The target is hemerythrin from Coprothermobacter.

Target sequence: MPAITWKEEYSVGIKTVDEQHKELFARINKLFDEIPKGSKDAVLEMLDFLQDYTIFHFNAEQDLMSRAKYPGLEEHKKQHEWFKEQIRSFQEEVQNKGVGVTLTVKLNKVLVDWLINHVTKTDIQYVPYVKQAGLSF

Starting binder sequence: QSSLDAFFRLLDRLTAIYLAMKRENGGGPVDPEAAREMLKREAYRENPAYGRLFANITDEEVEELMEMLDEMAEEMRRRQ

Structure prediction before any mutation:
Amino acid sequence: MPAITWKEEYSVGIKTVDEQHKELFARINKLFDEIPKGSKDAVLEMLDFLQDYTIFHFNAEQDLMSRAKYPGLEEHKKQHEWFKEQIRSFQEEVQNKGVGVTLTVKLNKVLVDWLINHVTKTDIQYVPYVKQAGLSF
Amino acid sequence: QSSLDAFFRLLDRLTAIYLAMKRENGGGPVDPEAAREMLKREAYRENPAYGRLFANITDEEVEELMEMLDEMAEEMRRRQ
């Protein structure tokens, strides 16, 4: 069972966004399935797999926000850039030091705690604008 | 029984035990060697694979993890 189990409270009320959030959570769960197995290369592969989808998803969200003329777009982008940079930093640390205890704790705080808060507290703020623009599918 | 669920449960237990160790120490710094032994013991109990992750924990990692556990414990208090 994945550690990030989808909960209805994570829904932002836009089907395509919710489906993409579910895929993000699934990729994070796969990453964490590899960590205790001890393979540096497998963890790097899962981080790449996660980063690829993160870029796709954030671009899709930013397009929605732009088309909806959401006034908070630029501040939201900064949070997206921060998260993508965290993944790049994790990749560098794994490459240089392998997967250690403190990296695993950092991964948990960023990829789980921060992301859930971002979805439930920050993403929700653009939703009324997307709905008013007729872009919520 | 996912690995992320196991790791989350381990972090919760580590934070709670670390706080208890601080209280026994009058709120002052926990002895790093006591922290190391606790970290290794609890990780192994949760999942032998996490036990392996913690088995060779370095002095630097113990210090970093103690700082992270302090932060996590402080967050728990603020939410009360």

All structures and binding effects described here are computed predictions rather than measurements.

The starting binder is the template for the first round, F8S. Its Phe8, in helix 1, has no lasting contact with the target. Predicted binding by the variant far surpasses that of the template. Ser8 hydrogen-bonds to target Asn108, suggesting that a small hydroxyl suits this amide better than a bulky ring does. The variant becomes the template.

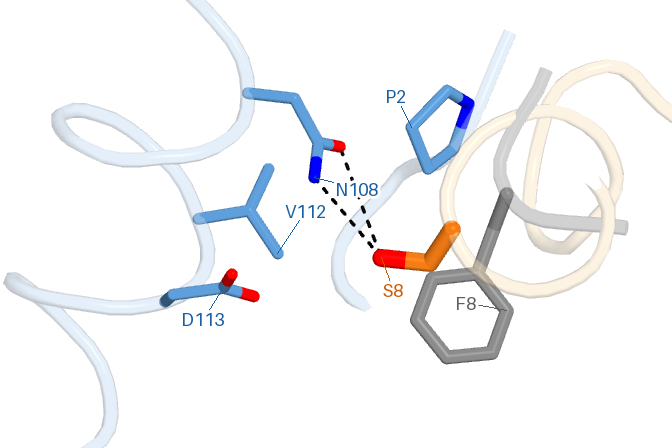
F8S near target Asn108 and Val112, with the old side chain gray, the new one orange and target residues blue. Each close-up shows one of several predicted models, with close polar atoms joined by dashes; some don't hold up in repeat predictions, and the text doesn't count them.

Y50F alters binder Tyr50, which rests against target Pro36. The substitution is predicted to leave binding about as it is, and is not kept. Phe50 has no steady partner, so the proline contact appears dispensable.

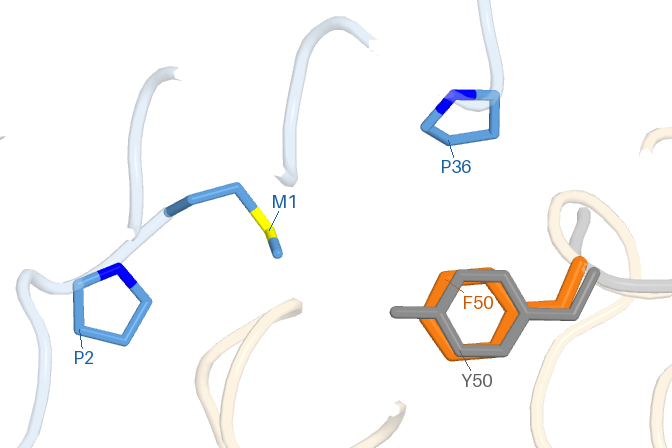
Y50F beside target Pro36.

M68R replaces a helix 4 methionine lying against target Val105 and Lys106. The prediction is reduced binding, and the template stands. Arg68 loses the valine contact and sits close to the lysine, where the positive charges probably repel.

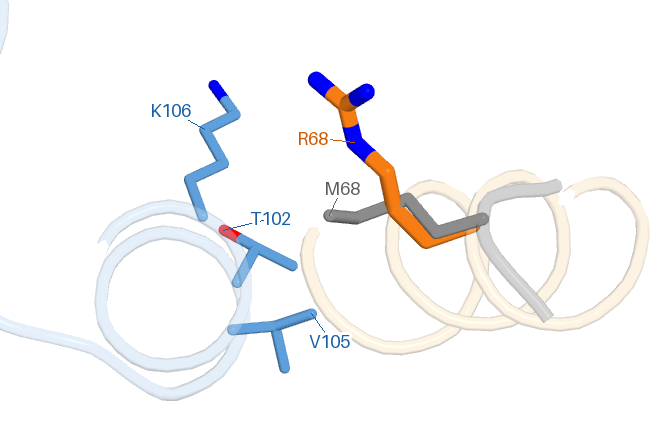
M68R with target Thr102, Val105 and Lys106.

L4A+D5E changes binder Leu4, which in this template touches target Asn29, and binder Asp5, which grazes target Pro2 and Ala3. In the model, the pair renders the binder neither more nor less potent, and is set aside. Ala4 meets target Phe32 while its backbone hydrogen-bonds to target Asn29 and Asn108, and Glu5 hydrogen-bonds to target Thr5. The added bonds bring no net gain, perhaps because the substitutions offset each other.

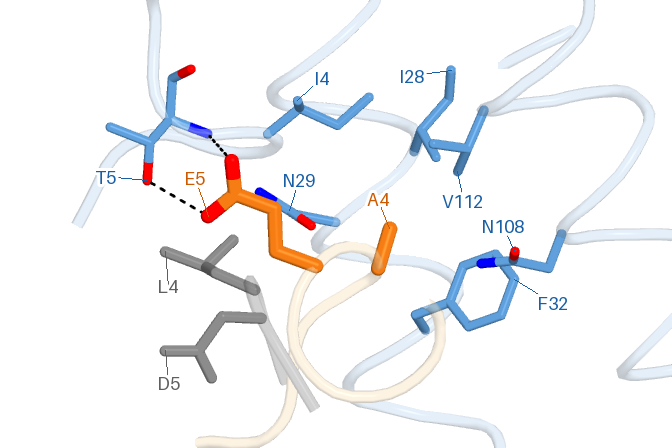
L4A+D5E near target Thr5, Asn29, Phe32 and Asn108, with the old binder overlaid on the new pose.

Y50I+M68D replaces the binder side chains touching target Pro36 and target Val105 and Lys106, respectively. The computed change in binding is a large decrease. Ile50 has no steady contact, and Asp68 only brushes the valine. A short carboxylate is probably a poor substitute for methionine's nonpolar reach, though either substitution could contribute. Neither is kept.

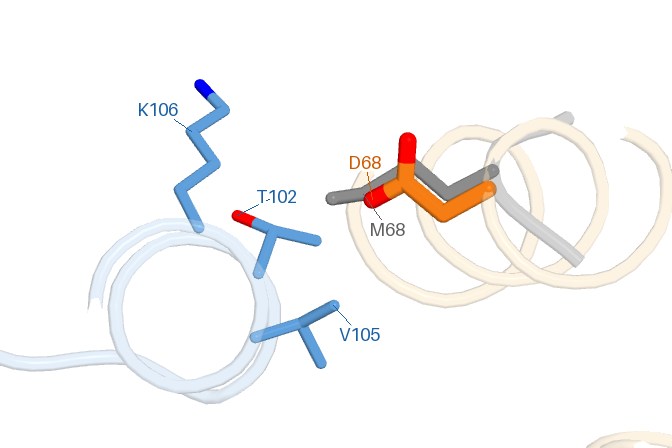
M68D with target Thr102, Val105 and Lys106.

L65A shortens a binder leucine in only light contact with target Val101, Thr102 and Val105. Predicted binding falls far behind that of the template, which is retained. Ala65 grazes only the threonine. So little lost contact hardly explains the result, and the leucine may instead brace helix 4 within the binder.

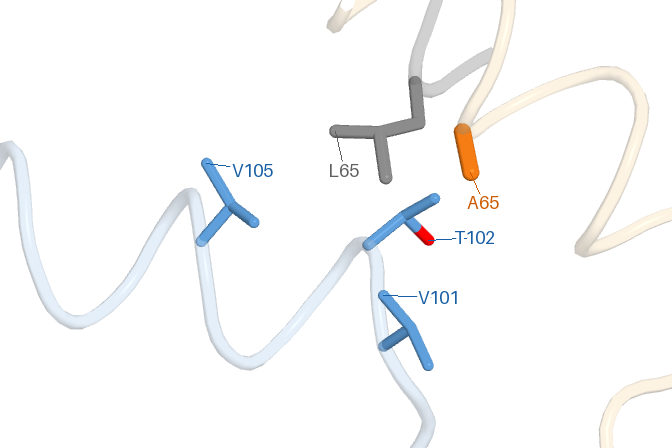
L65A opposite target Val101, Thr102 and Val105.

L53I+L65M changes that same leucine along with binder Leu53, which lies on target Gly100 and Thr104. The pair is predicted to weaken binding and is dropped. Ile53 moves to target Ile35, Pro36 and Val101, while Met65 settles against target Val101, Thr102 and Val105. Shape may matter more here than the extent of contact.

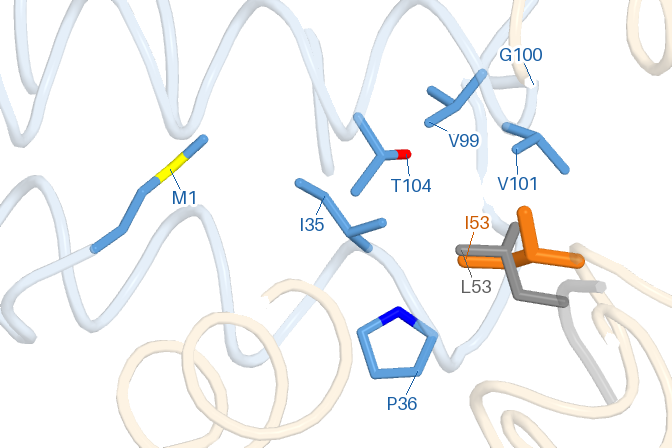
L53I among target Ile35, Pro36, Gly100, Val101 and Thr104.

A49D puts a charge where binder Ala49 meets target Pro36. The prediction is essentially no effect on binding, so alanine stays. Asp49 keeps the same contact, presumably with its carboxylate exposed to water.

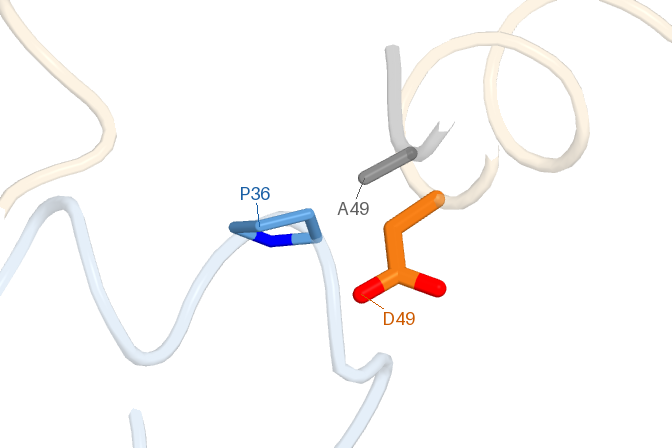
A49D beside target Pro36.

L4I+L11Y alters binder Leu4, next to target Asn29, and binder Leu11, which rests on target Val105 and Asn108. The pair renders the binder far less potent in the model and is discarded. Ile4 gains neighbours including target Ile4, Phe32 and Val112, but Tyr11 loses target Asn108. The aromatic ring may fit poorly in the leucine's space.

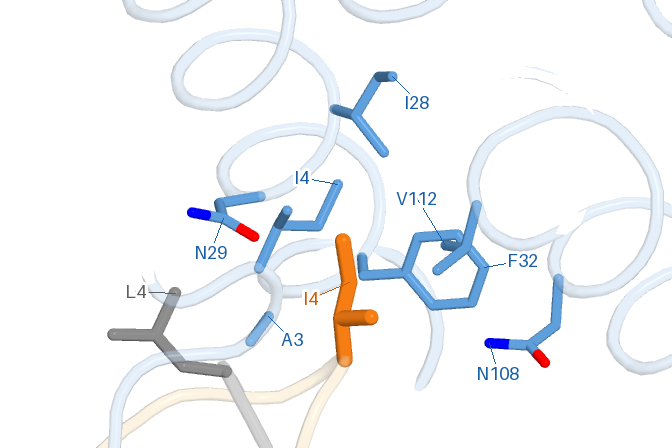
L4I near target Ile4, Asn29, Phe32 and Val112, with the old binder overlaid on the new pose.

L4F+L11Y replaces the same two leucines. The computed change in binding is a steep decrease, leaving the template in place. Phe4 reaches target Ala3, Ile4, Phe32 and Val112, and Tyr11 again loses target Asn108. The shared tyrosine is a natural suspect, but neither round separates it from the change at position 4.

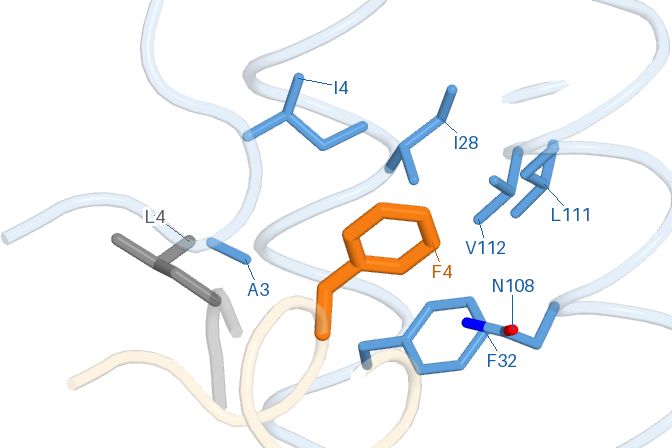
L4F near target Ile4, Phe32 and Val112, with the old binder overlaid on the new pose.

L4A+D12M trims the leucine beside target Asn29 and replaces binder Asp12, which has no steady partner. Predicted binding surpasses that of the template, and both substitutions are carried forward. Ala4 nestles against target Ile4 and Phe32, its backbone bonding to target Asn29 and Asn108, while Met12 touches target Met1. Binder Ser2 and Ser3 also gain contacts. A smaller residue 4 may let helix 1 sit closer, although the credit belongs to the pair.

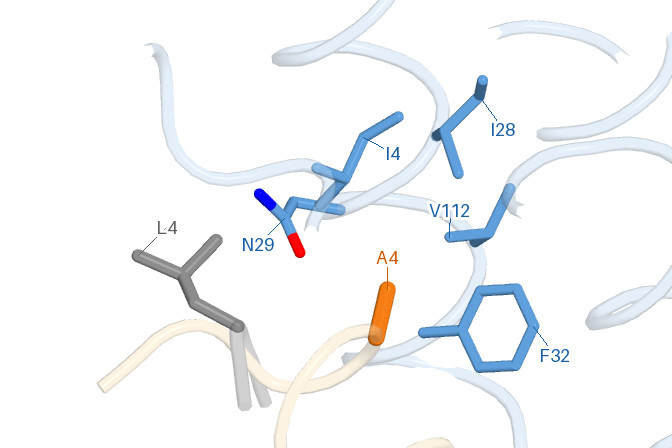
L4A near target Ile4, Asn29 and Phe32, with the old binder overlaid on the new pose.

F7R+E61T changes binder Phe7, seated among target Phe32, Thr104, Val105 and Asn108, and binder Glu61, which hydrogen-bonds to the backbone of target Val101 and touches target Thr102. The pair is predicted to weaken binding greatly and is not adopted. The variant cannot be placed reliably on the target, so its contacts are unknown. Burying a charge and shortening a hydrogen-bonding side chain could both be costly.

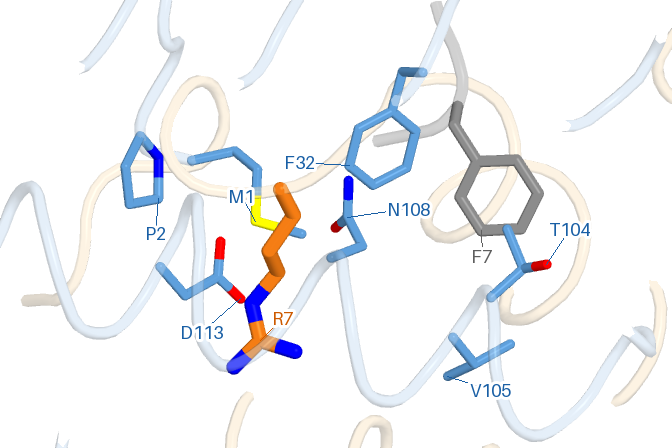
F7R near target Phe32, Thr104, Val105 and Asn108, with the variant overlaid on the template's pose.

M12L exchanges the binder methionine that touches target Met1. The prediction is much the same binding, and methionine stays. Leu12 preserves the contact, so either nonpolar side chain seems to serve.

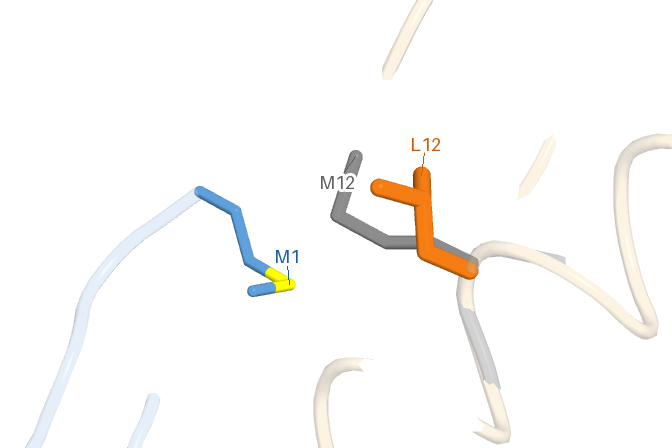
M12L beside target Met1.

L19A+Y50F alters binder Leu19, which has no steady target contact, and binder Tyr50, on target Pro36. The pair renders the binder more potent in the model, giving a new template. Neither new residue holds a contact with the target, so the contacts do not explain the gain. Y50F alone is neutral on an earlier template, which hints at an indirect effect of Ala19 or of the combination.

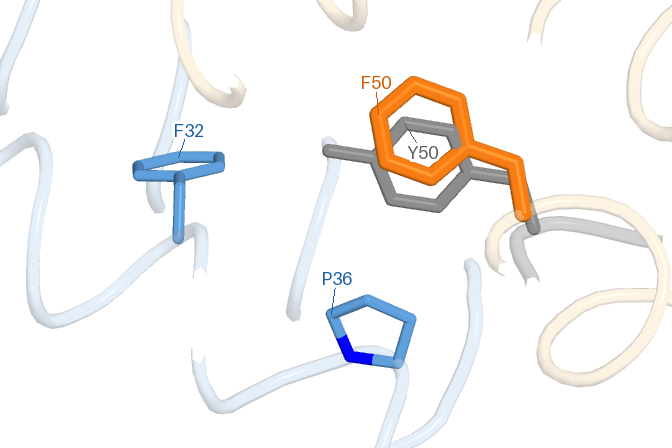
Y50F with target Phe32 and Pro36.

D5E lengthens binder Asp5, which now touches target Ala3 and Ile4 and hydrogen-bonds to the target backbone at Ile4 and Thr5, as well as to that threonine's hydroxyl. The computed change in binding is a large decrease, so aspartate stays. Glu5 keeps the threonine bonds but loses the bond to target Ile4 and the contact with target Ala3. The extra methylene probably pushes the carboxylate out of register.

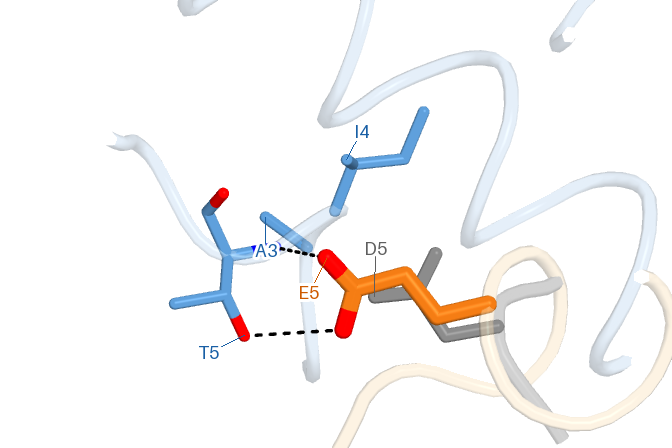
D5E against target Ala3, Ile4 and Thr5.

D5K+F54L replaces the same aspartate and binder Phe54, which leans on target Val101. Predicted binding trails far behind that of the template, and neither substitution is kept. Leu54 still meets the valine, but Lys5 retains only the contact with target Ala3. Lysine's side chain cannot accept hydrogen bonds, a plausible cause, though Leu54 may contribute.

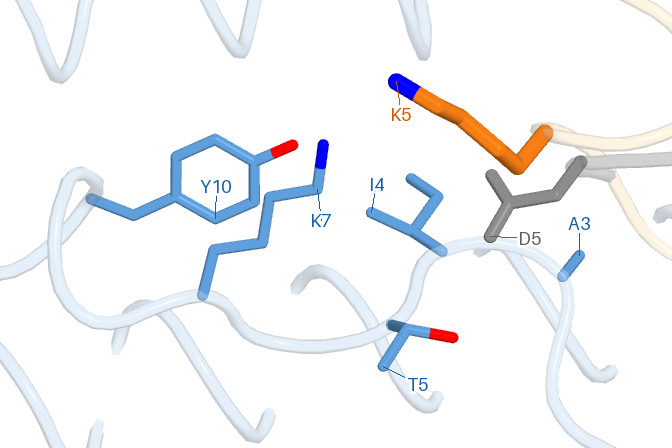
D5K with target Ala3, Ile4, Thr5 and Lys7.

S2E+L65A changes binder Ser2, hydrogen-bonded to target Asn29, and binder Leu65, which skims target Val101, Thr102 and Val105. The pair is predicted to weaken binding sharply, and the template stands. Glu2 lies near the like charge of target Asp33, binder residues 2 and 4 lose their bonds to target Asn29, and Ala65 has no steady contact. L65A is already very damaging alone, so any added cost of repulsion is uncertain.

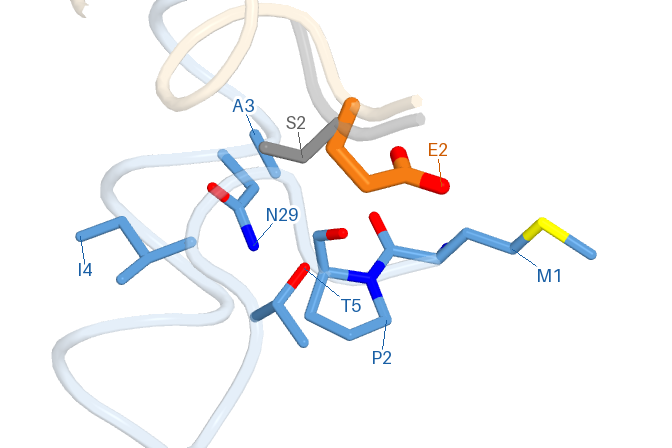
S2E near target Asn29 and the target's N-terminal residues.

The best design overall carries L4A+F8S+D12M+L19A+Y50F and is predicted to bind far better than the start, with a confidently modelled interface.

Its sequence is: QSSADAFSRLLMRLTAIYAAMKRENGGGPVDPEAAREMLKREAYRENPAFGRLFANITDEEVEELMEMLDEMAEEMRRRQ

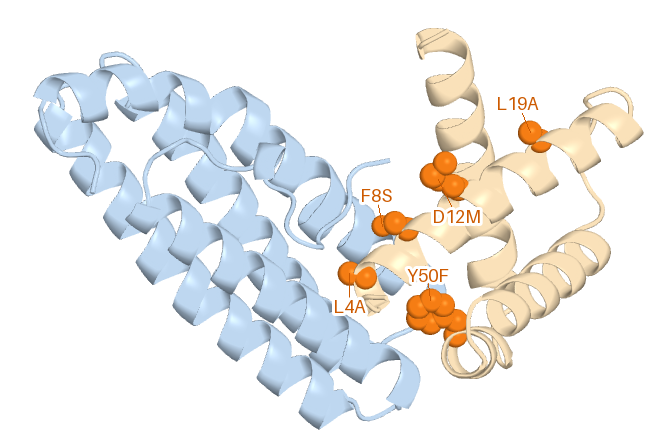
The final complex, with the target pale blue, the binder pale orange and side chains that differ from the start as orange spheres.

Against this target, the predictions favor a binder whose first helix combines small residues with well-placed hydrogen bonds. Binder Ser2, Ser3 and the Ala4 backbone engage target Asn29, binder Ser8 bonds to target Asn108, and binder Asp5 has the length to grip the target's N-terminal loop. Nonpolar binder residues complete this face: Phe7 and Leu11 around target Val105, and methionine or leucine at position 12.

Further along, the favored binder keeps Leu53, Phe54, Ile57 and Met68 against the target helix spanning Val101 to Val105. Binder Glu61 and Glu64 add polar links, and binder Leu65 matters despite its slight contact, while positions 49 and 50 are more forgiving. The predictions argue against phenylalanine at binder position 8, a longer side chain at 5, alanine at 65 and charge at 68. On the weaker evidence of paired substitutions, they also discourage glutamate at 2, arginine at 7, tyrosine at 11 and threonine at 61.